A binder for this site on a bulb-type lectin domain-containing protein from Pentapetalae had a mixed surface to deal with. Aromatic and aliphatic side chains on the strands lay beside loops carrying acidic, basic and hydroxyl groups, and covering greasy residues in such a setting risks cutting their polar neighbours off from water.

The target sequence: MVLVDVSAQQPFHTTSQTYNNISLGSALTAQDDDTSWLSPSGEFAFGFQKIGNDGGFILAIWFNKIPERSIVWSANGNNLVQKGSTVELTADGQFMLNDIANGTQMFIAEQAAATGVAYAAMLDSGNFVLANRNSTNLWESFNHPTDTILPT

The starting minibinder, 91 residues long: QDLNLPKGRDIIKINEDVYKETKDFLMKKYPDEKYEESENSVHTKVGKYWFILHYADGYFNIIYASKEEDKELEKTLKDRVKEIKDFIKKQ

Computed backbone of the complex, before any changes:
């Protein structure tokens, strides 16, 4: 008989919080009050940033100690998404950006999902990682830089 | 649009002592800039650009960023990054 349901996850809120590990089932939603997963020191953030006045959002890592919140990495570059779009770490380890405007998905770390993703983390180094149960990084933002194609 | 993408970022593996020496080198070389320090970083503003040194977990990030483009200042800041990297090589 079922005795404990420790896997019954509380709804994950998309407010800015400091995390060590981001659990399977976690998500952020693009909304006006910038939501993010913070590194433990709070100096880097992973989340949605509103760009310009037209309501587009970039999914990014930024340096969080200056008022301009300068972006150091982005998942979707010039392909902004609309308010209400989400990024989620699914129960089966997929990490994906869901664009509400056209119902499309962008898989951020497609190959990692098959290798046993157990959690994500925004690290103090500025690296965002997907890791297995043994804390081996299966995907990391440092291996997928976006600043090499600026400025065209 | 990528207006908020960084204008430059370098990530270098160094130890904490080298970071501290590099930070002191920068602040001594540009003593008239206003520096703001946080737990793992120091940053200053150069014209319209933020210039940031950040160190944690063995990773040194050198970042310069602006919402506005200034190609001449970008060249100056790229030269500053090279200067920092050359200093690190001597340590």
């Amino acid at each position: 008989m079922v005795l404990v349901d420790v896997s019954a996850q509380q709804p994950f809120h998309t407010t800015s919080q400091t995390y060590n590990n981001i659990s399977l089932g976690s998500a952020l939603t693009a909304q006006d009050d910038d939501t993010s997963w913070l590194s433990p020191s709070g100096e880097f953030a992973f989340g949605f940033q509103k760009i310009g006045n037209d309501g587009g959002f970039i999914l990014a890592i930024w340096f969080n100690k200056i008022p301009e919140r300068s972006i150091v990495w982005s998942a979707n570059g010039n392909n902004l998404v609309q308010k209400g779009s989400t990024v989620e770490l699914t129960a089966d380890g997929q990490f994906m950006l869901n664009d509400i405007a056209n119902g499309t998905q962008m898989f951020i770390a497609e190959q990692a999902a098959a290798t046993g993703v157990a959690y994500a983390a925004m690290l103090d180094s500025g690296n965002f990682v997907l890791a297995n149960r043994n804390s081996t990084n299966l995907w990391e933002s440092f291996n997928h830089p976006t600043d090499t194609i600026l400025p065209t | 649009q990528d207006l908020n993408l960084p204008k430059g970022r370098d990530i270098i593996k160094i130890n904490e002592d080298v970071y501290k020496e590099t930070k002191d080198f920068l602040m001594k070389k540009y003593p008239d800039e206003k520096y703001e320090e946080s737990e793992n970083s120091v940053h200053t503003k150069v014209g319209k650009y933020w210039f940031i040194l950040h160190y944690a977990d063995g990773y040194f990030n050198i970042i310069y960023a602006s919402k506005e483009e200034d190609k001449e200042l970008e060249k100056t800041l790229k030269d500053r990054v090279k200067e920092i990297k050359d200093f690190i090589k001597k340590q």

Every structure and binding outcome here was computed from a model of the interface, not measured.

## Candidate 1

The binder's edits were I to F at position 52 and I to Q at position 63. I52, on strand 4, had rested on target F63, while I63, on strand 5, had grazed target V72. Put simply, the pair was predicted to make the binder stick far less tightly. F52 still met target F63, and Q63 hydrogen-bonded to the target's I71 backbone, but binder W50 lost its bond to target E68. Crowding by the larger ring was one possible cause.

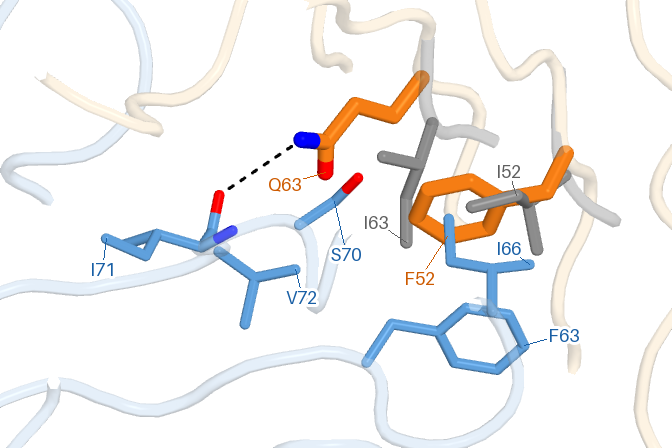
I to F at position 52 and I to Q at position 63 near target F63, I71 and V72, with old side chains gray, new ones orange and target residues blue. These views use one predicted model apiece and draw its polar contacts as dashes; the text goes by what most predictions agree on, which may be fewer bonds.

## Candidate 2

Q to T at position 1 came with S to I at position 41. Loop residue Q1 had brushed target N78 and L80; binder S41, on strand 3, had hydrogen-bonded to target E43 and touched target F63. Under these edits, predicted binding was far worse. T1 made no lasting contact, and I41 lay against target F63 and I66. The hydroxyl's bond to target E43 vanished along with backbone bonds from binder E39 and N40, probably outweighing the added packing.

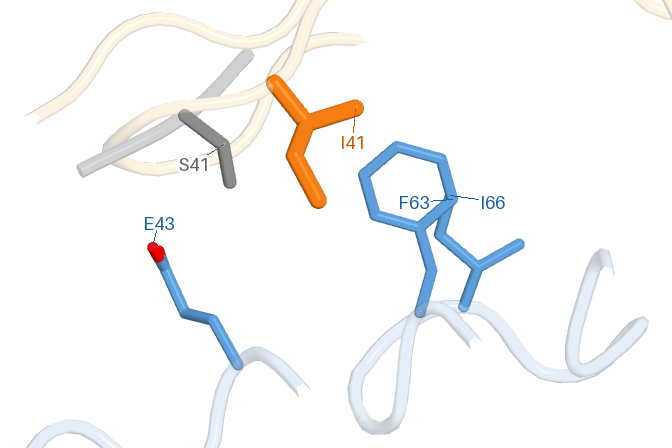
S to I at position 41, with target E43, F63 and I66.

## Candidate 3

Strand 1 received G to N at position 8 and I to T at position 11. G8 had no regular partner, whereas I11 had leaned on target F142. Applied to this binder, the pair was predicted to be highly detrimental. N8 stayed unengaged and T11 still reached the ring, but several bonds to target E43 disappeared. Threonine may have covered the ring less well, though losing the glycine could also have mattered.

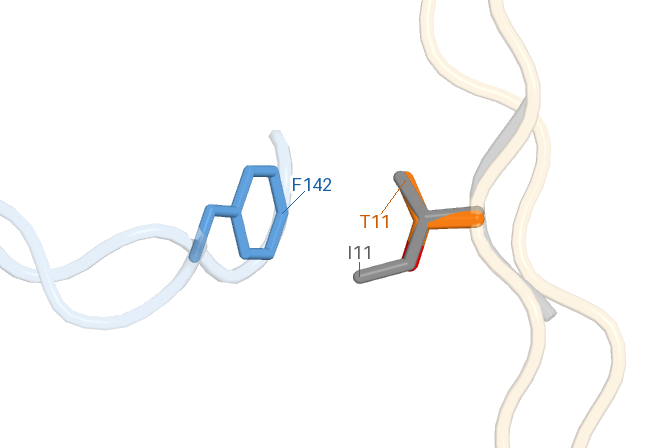
I to T at position 11, beside target F142.

## Candidate 4

K to N at position 7 was paired with I to M at position 52. K7, on strand 1, had no stable contact, and I52 had sat against target F63. The variant was predicted to be strongly affinity-lowering. N7 found no partner. M52 kept the contact with target F63, but binder S41 lost it, suggesting that the longer side chain disturbed its neighbours.

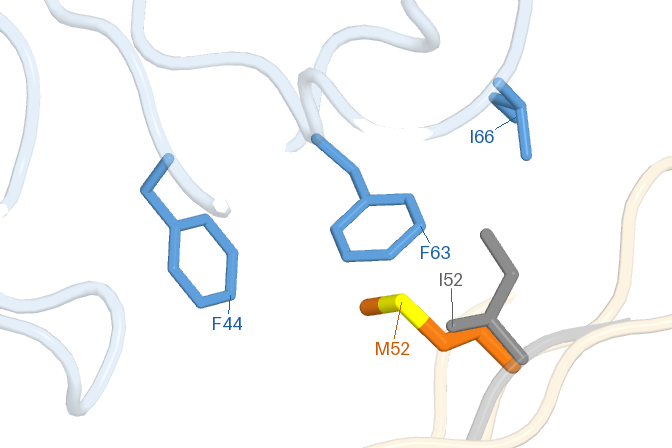
I to M at position 52, with target F44, F63 and I66.

## Candidate 5

I to H at position 11 and I to E at position 52 replaced the isoleucines touching target F142 and F63, respectively. In short, the modelled binder held on far less tightly. In a shifted pose, H11 hydrogen-bonded to the target's F142 backbone and E52 formed a salt bridge with target K65. These gains apparently could not pay for putting polar groups against aromatic rings and losing bonds to target E43.

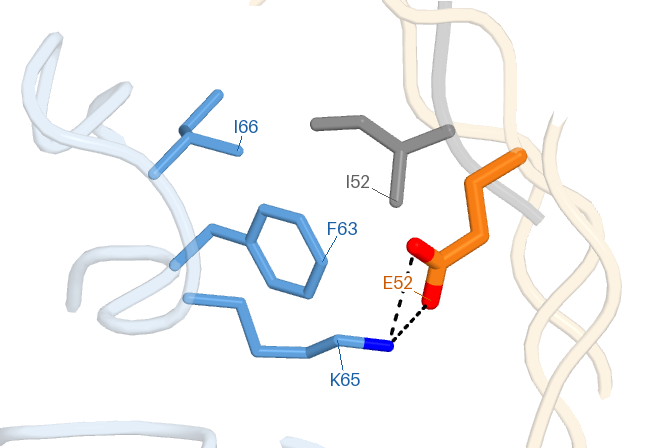
I to E at position 52, with target F63, K65 and I66.

## Candidate 6

I to D at position 11 was a lone edit to the residue lying on target F142. With it, computed binding was far worse. D11 made no persistent contact, and the binder took a different pose. This was the cleanest evidence that position 11 needed a hydrophobic side chain, since a short carboxylate prefers water to an aromatic face.

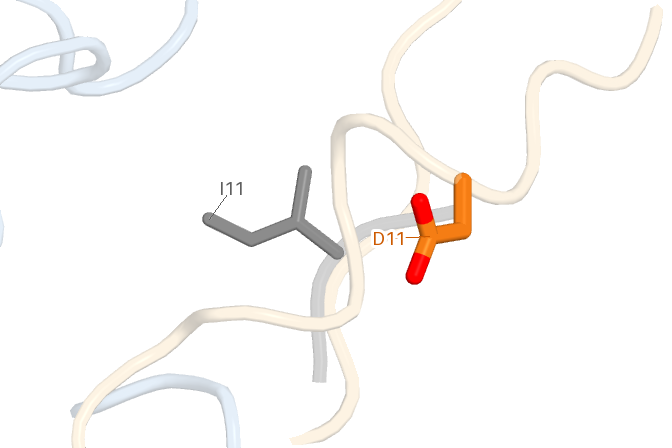
I to D at position 11, with the old binder laid onto the new pose and no target residue near enough to draw.

## Candidate 7

D to S at position 2 accompanied H to R at position 54. Loop residue D2 had been unengaged; H54, on strand 4, had touched target E43 and F44 and hydrogen-bonded to the former. The pair was predicted to be very harmful to binding. S2 remained free, while R54 formed salt bridges with target E43 and D124. Binder E39 and N40 lost their backbone bonds to target E43, so accommodating arginine may have cost more than its charge earned.

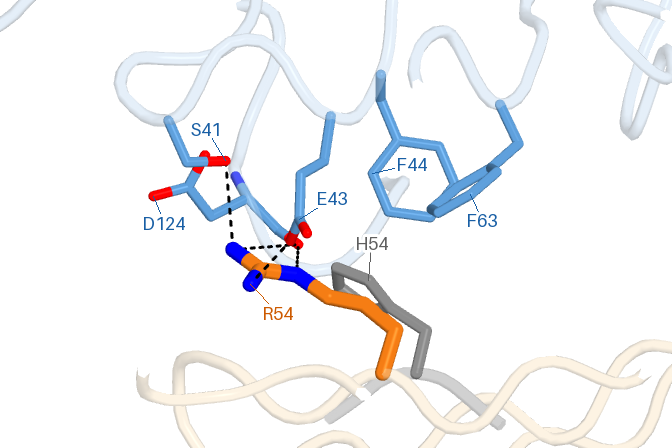
H to R at position 54, among target S41, E43, F44 and D124.

## Candidate 8

The edits were D to E at position 57 and N to S at position 61. Loop residue D57 had skimmed target D124 and S125, and N61, on strand 5, had hydrogen-bonded to the target's S125 backbone. The model classed the variant as affinity-lowering. E57 settled against both target residues, bringing its negative charge near that of D124. S61 lost contact, probably because serine was too short.

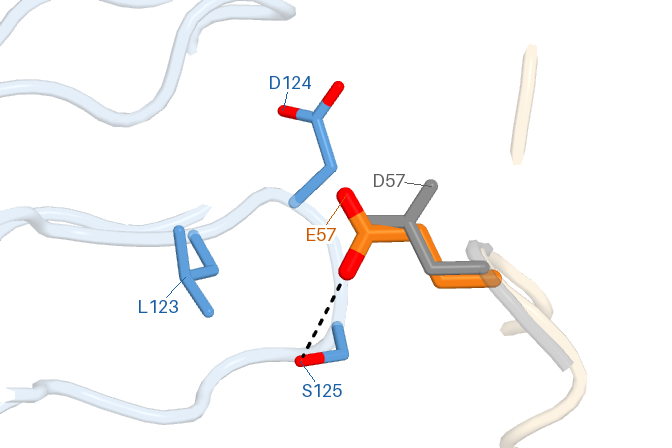
D to E at position 57, with target L123, D124 and S125.

## Candidate 9

D to E at position 57 was combined with A to S at position 65. D57 had only skimmed target D124 and S125, and A65, on strand 5, had scarcely reached target S70. Put simply, the pair made the binder stick more tightly in the prediction, and this became the working design. S65 hydrogen-bonded to target E68 and S70, and E57 to the target's S125 backbone, although some bonds elsewhere were lost. Comparison with candidate 8 suggested that adding S65, keeping N61, or both made the difference.

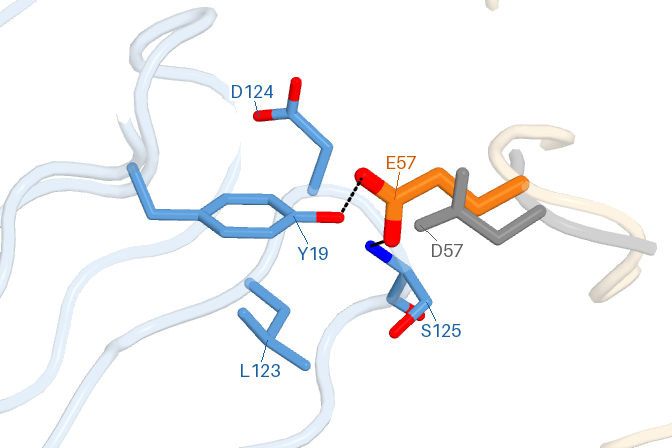
D to E at position 57, near target Y19, L123, D124 and S125.

## Candidate 10

The new working design received D to E at position 2 and S to F at position 66. D2 had no steady partner, and S66, on strand 5, had brushed target E68. Under these edits, predicted binding was essentially unaffected, and they were not kept. The pose shifted and binder S65 lost its bond to target S70, but neither new side chain engaged the target, which probably explained the tolerance.

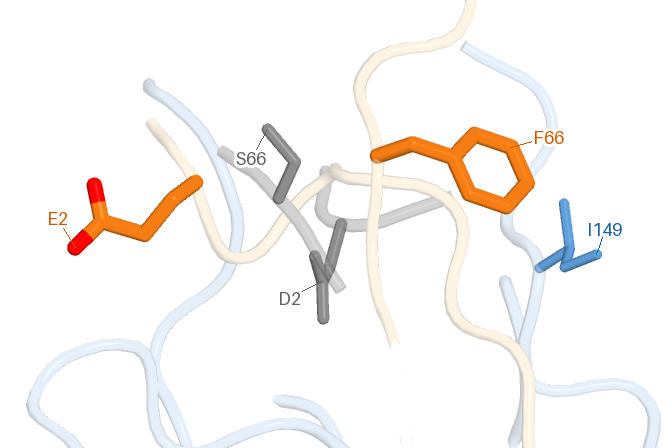
D to E at position 2 and S to F at position 66, with target I149 and the old binder laid onto the new pose.

## Candidate 11

D to E at position 2, the unengaged loop site, came with R to A at position 9. R9, on strand 1, had lain against target V72 and hydrogen-bonded to its backbone. Applied to the working design, the pair was predicted to be roughly neutral and was not carried forward. E2 stayed free, and A9 still touched target V72 in a shifted pose, so the arginine's bond appeared dispensable.

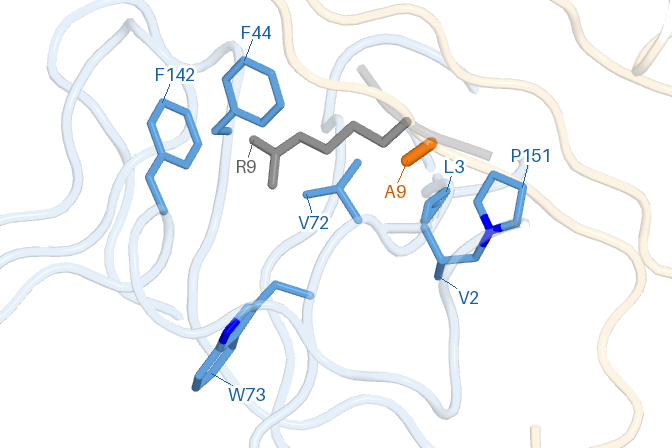
R to A at position 9, with target residues including V72, W73 and F142.

## Candidate 12

A to E at position 56 was joined by E to R at position 57. A56, on strand 4, had nestled against target D124, while E57 had contacted target D124 and S125. The variant was computed to be sharply affinity-lowering. The pose moved, leaving E56 on target S125 and R57 just grazing target N137. A long side chain may not have fitted at position 56, and the contacts of E57 were gone too.

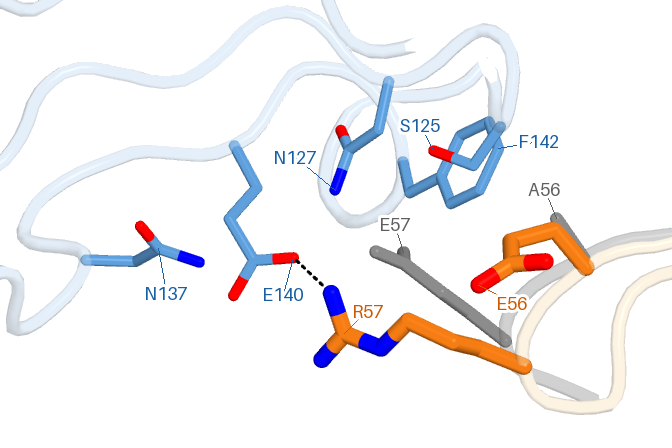
A to E at position 56 and E to R at position 57 near target S125 and N137, with the old binder laid onto the new pose.

## Candidate 13

A to R at position 56 changed only the alanine against target D124. Simply put, the binder was expected to stick far less tightly. R56 made salt bridges with target E43 and D124, but the pose shifted and binder W50 and I52 came off target I66. With both charges faring badly here, size was the likelier problem.

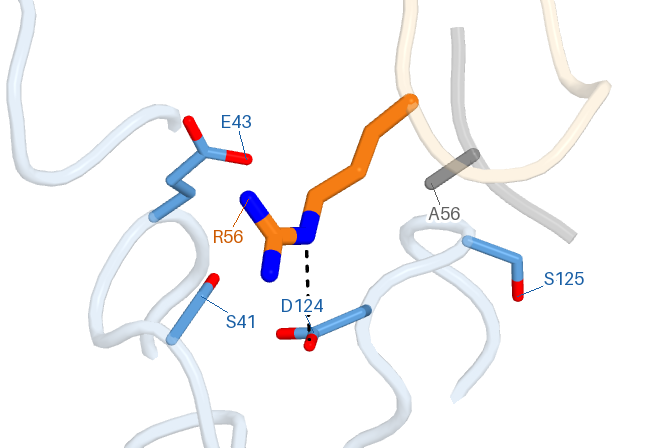
A to R at position 56, with target S41, E43, D124 and S125.

## Candidate 14

The edits were K to P at position 7 and S to P at position 41. In the working design, K7 had lightly touched target I71, D147 and I149, and binder S41 had rested on target F63. Under this pair, modelled binding was far worse. The pose shifted, P7 lost contact, and P41 met target F63 and I66. Proline lacks a backbone NH and restricts backbone geometry, so either edit could have strained its strand.

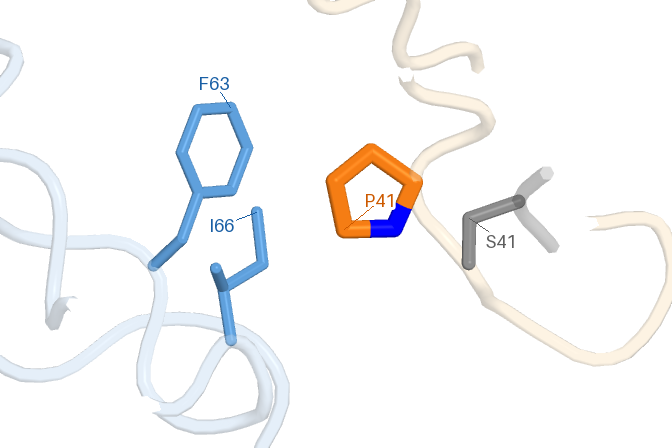
S to P at position 41, with target F63 and I66.

## Candidate 15

P to Q at position 6 altered a strand 1 residue that, in the working design, had only glanced off target I149. Applied to this binder, the edit was predicted to be beneficial, and it was kept. Q6 formed a backbone-to-backbone hydrogen bond with target I71 and lay against target V72. As the pose shifted, binder L3 reached target I71 and binder N4 engaged target E68 and S70. The gain plausibly came from restoring a backbone NH, more than from glutamine's side chain.

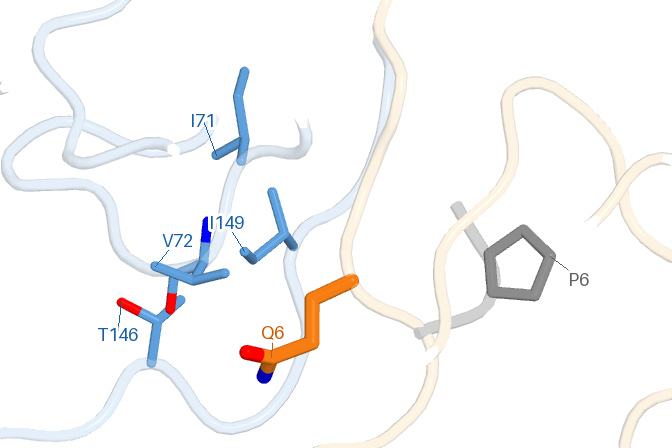
P to Q at position 6 near target I71, V72 and I149, with the old binder laid onto the new pose.

## Candidate 16

L to I at position 5 came with H to N at position 54. L5, on strand 1, had covered target I71 and I149; H54 had touched target E43, F44 and F63 and hydrogen-bonded to E43. The variant was predicted to be affinity-enhancing and became the working design. I5 additionally reached target L150, N54 retained target F44, and binder S38 closed onto target E43 and K65. A strand-favoring isoleucine or a smaller residue at position 54 could each have helped, but neither was tested alone.

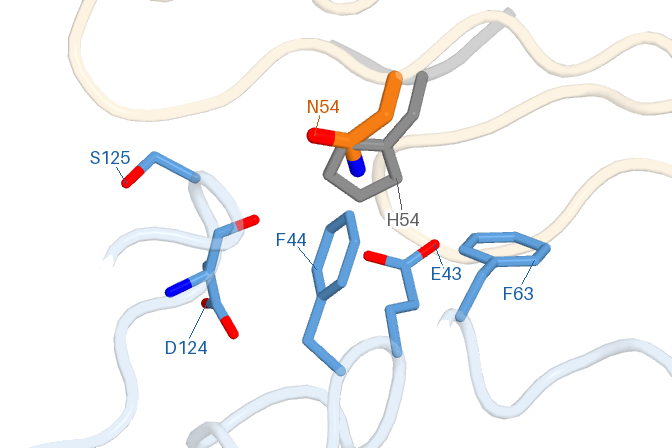
H to N at position 54, with target E43, F44, F63 and D124.

## Candidate 17

I to A at position 52 trimmed a side chain that had contacted target F63 and I66. Put simply, the binder was predicted to stick about as before, and the working design kept its isoleucine. A52 still touched target F63, while binder N54 gained contact with that ring and bonds to target E43 and the D124 backbone. This possible compensation fitted a position that tolerated shrinking better than longer side chains.

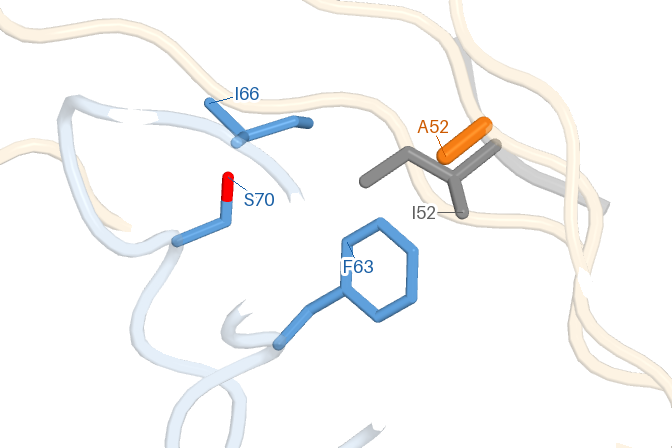
I to A at position 52, with target F63, I66 and S70.

## Candidate 18

Strand 5 received I to F at position 63 and S to L at position 65. I63 had rested on target V72, and S65 had hydrogen-bonded to target S70. Under these edits, predicted binding was worse, so they were dropped. The new phenylalanine reached target F44 as well as V72, and L65 touched target S70 without a hydrogen bond. Binder L3, I5 and R9 lost packing, suggesting that the added bulk displaced the N-terminal segment.

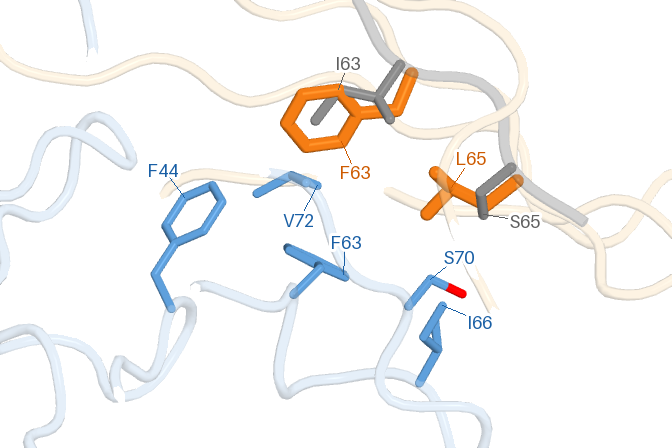
I to F at position 63 and S to L at position 65, near target F44, S70 and V72.

## The resulting design

Candidate 16 was the best overall and was predicted to bind far better than the start. It carried L to I at position 5, P to Q at position 6, H to N at position 54, D to E at position 57 and A to S at position 65.

Its sequence: QDLNIQKGRDIIKINEDVYKETKDFLMKKYPDEKYEESENSVHTKVGKYWFILNYAEGYFNIIYSSKEEDKELEKTLKDRVKEIKDFIKKQ

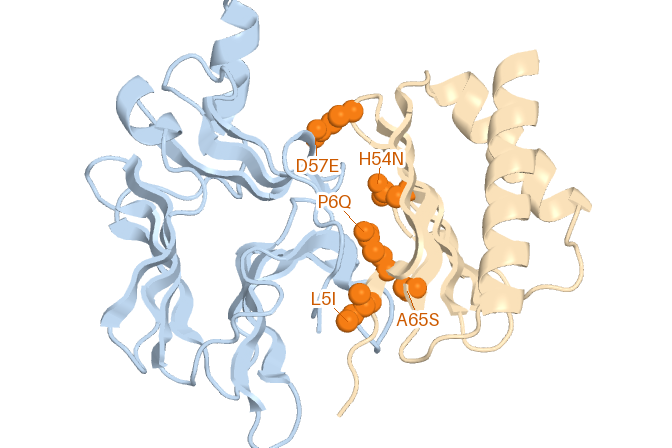
The final complex, with the target pale blue, the binder pale orange and side chains that differ from the start as orange spheres.

The predictions favored a binder whose backbone at positions 4 and 6 could pair with target I71. They also favored hydrophobic side chains at position 5, against target I71, I149 and L150, and at position 11, against target F142. Binder H43, W50 and I52 covered the patch around target F63 and I66, with alanine also tolerated at position 52.

Around the polar parts of the site, the predictions mostly preferred compact binder residues: serine at 41, within the 38 to 41 stretch that held target E43; asparagine at 54; alanine at 56, against target D124; asparagine at 61, for the target's S125 backbone; and serine at 65, for target S70. Several of these preferences rested on paired edits. The models disfavored polar replacements at 11, longer side chains at 52 and 56, proline in the contacting strands, added bulk at 63 and 65 together, and arginine at 54 or 56, even when it formed salt bridges.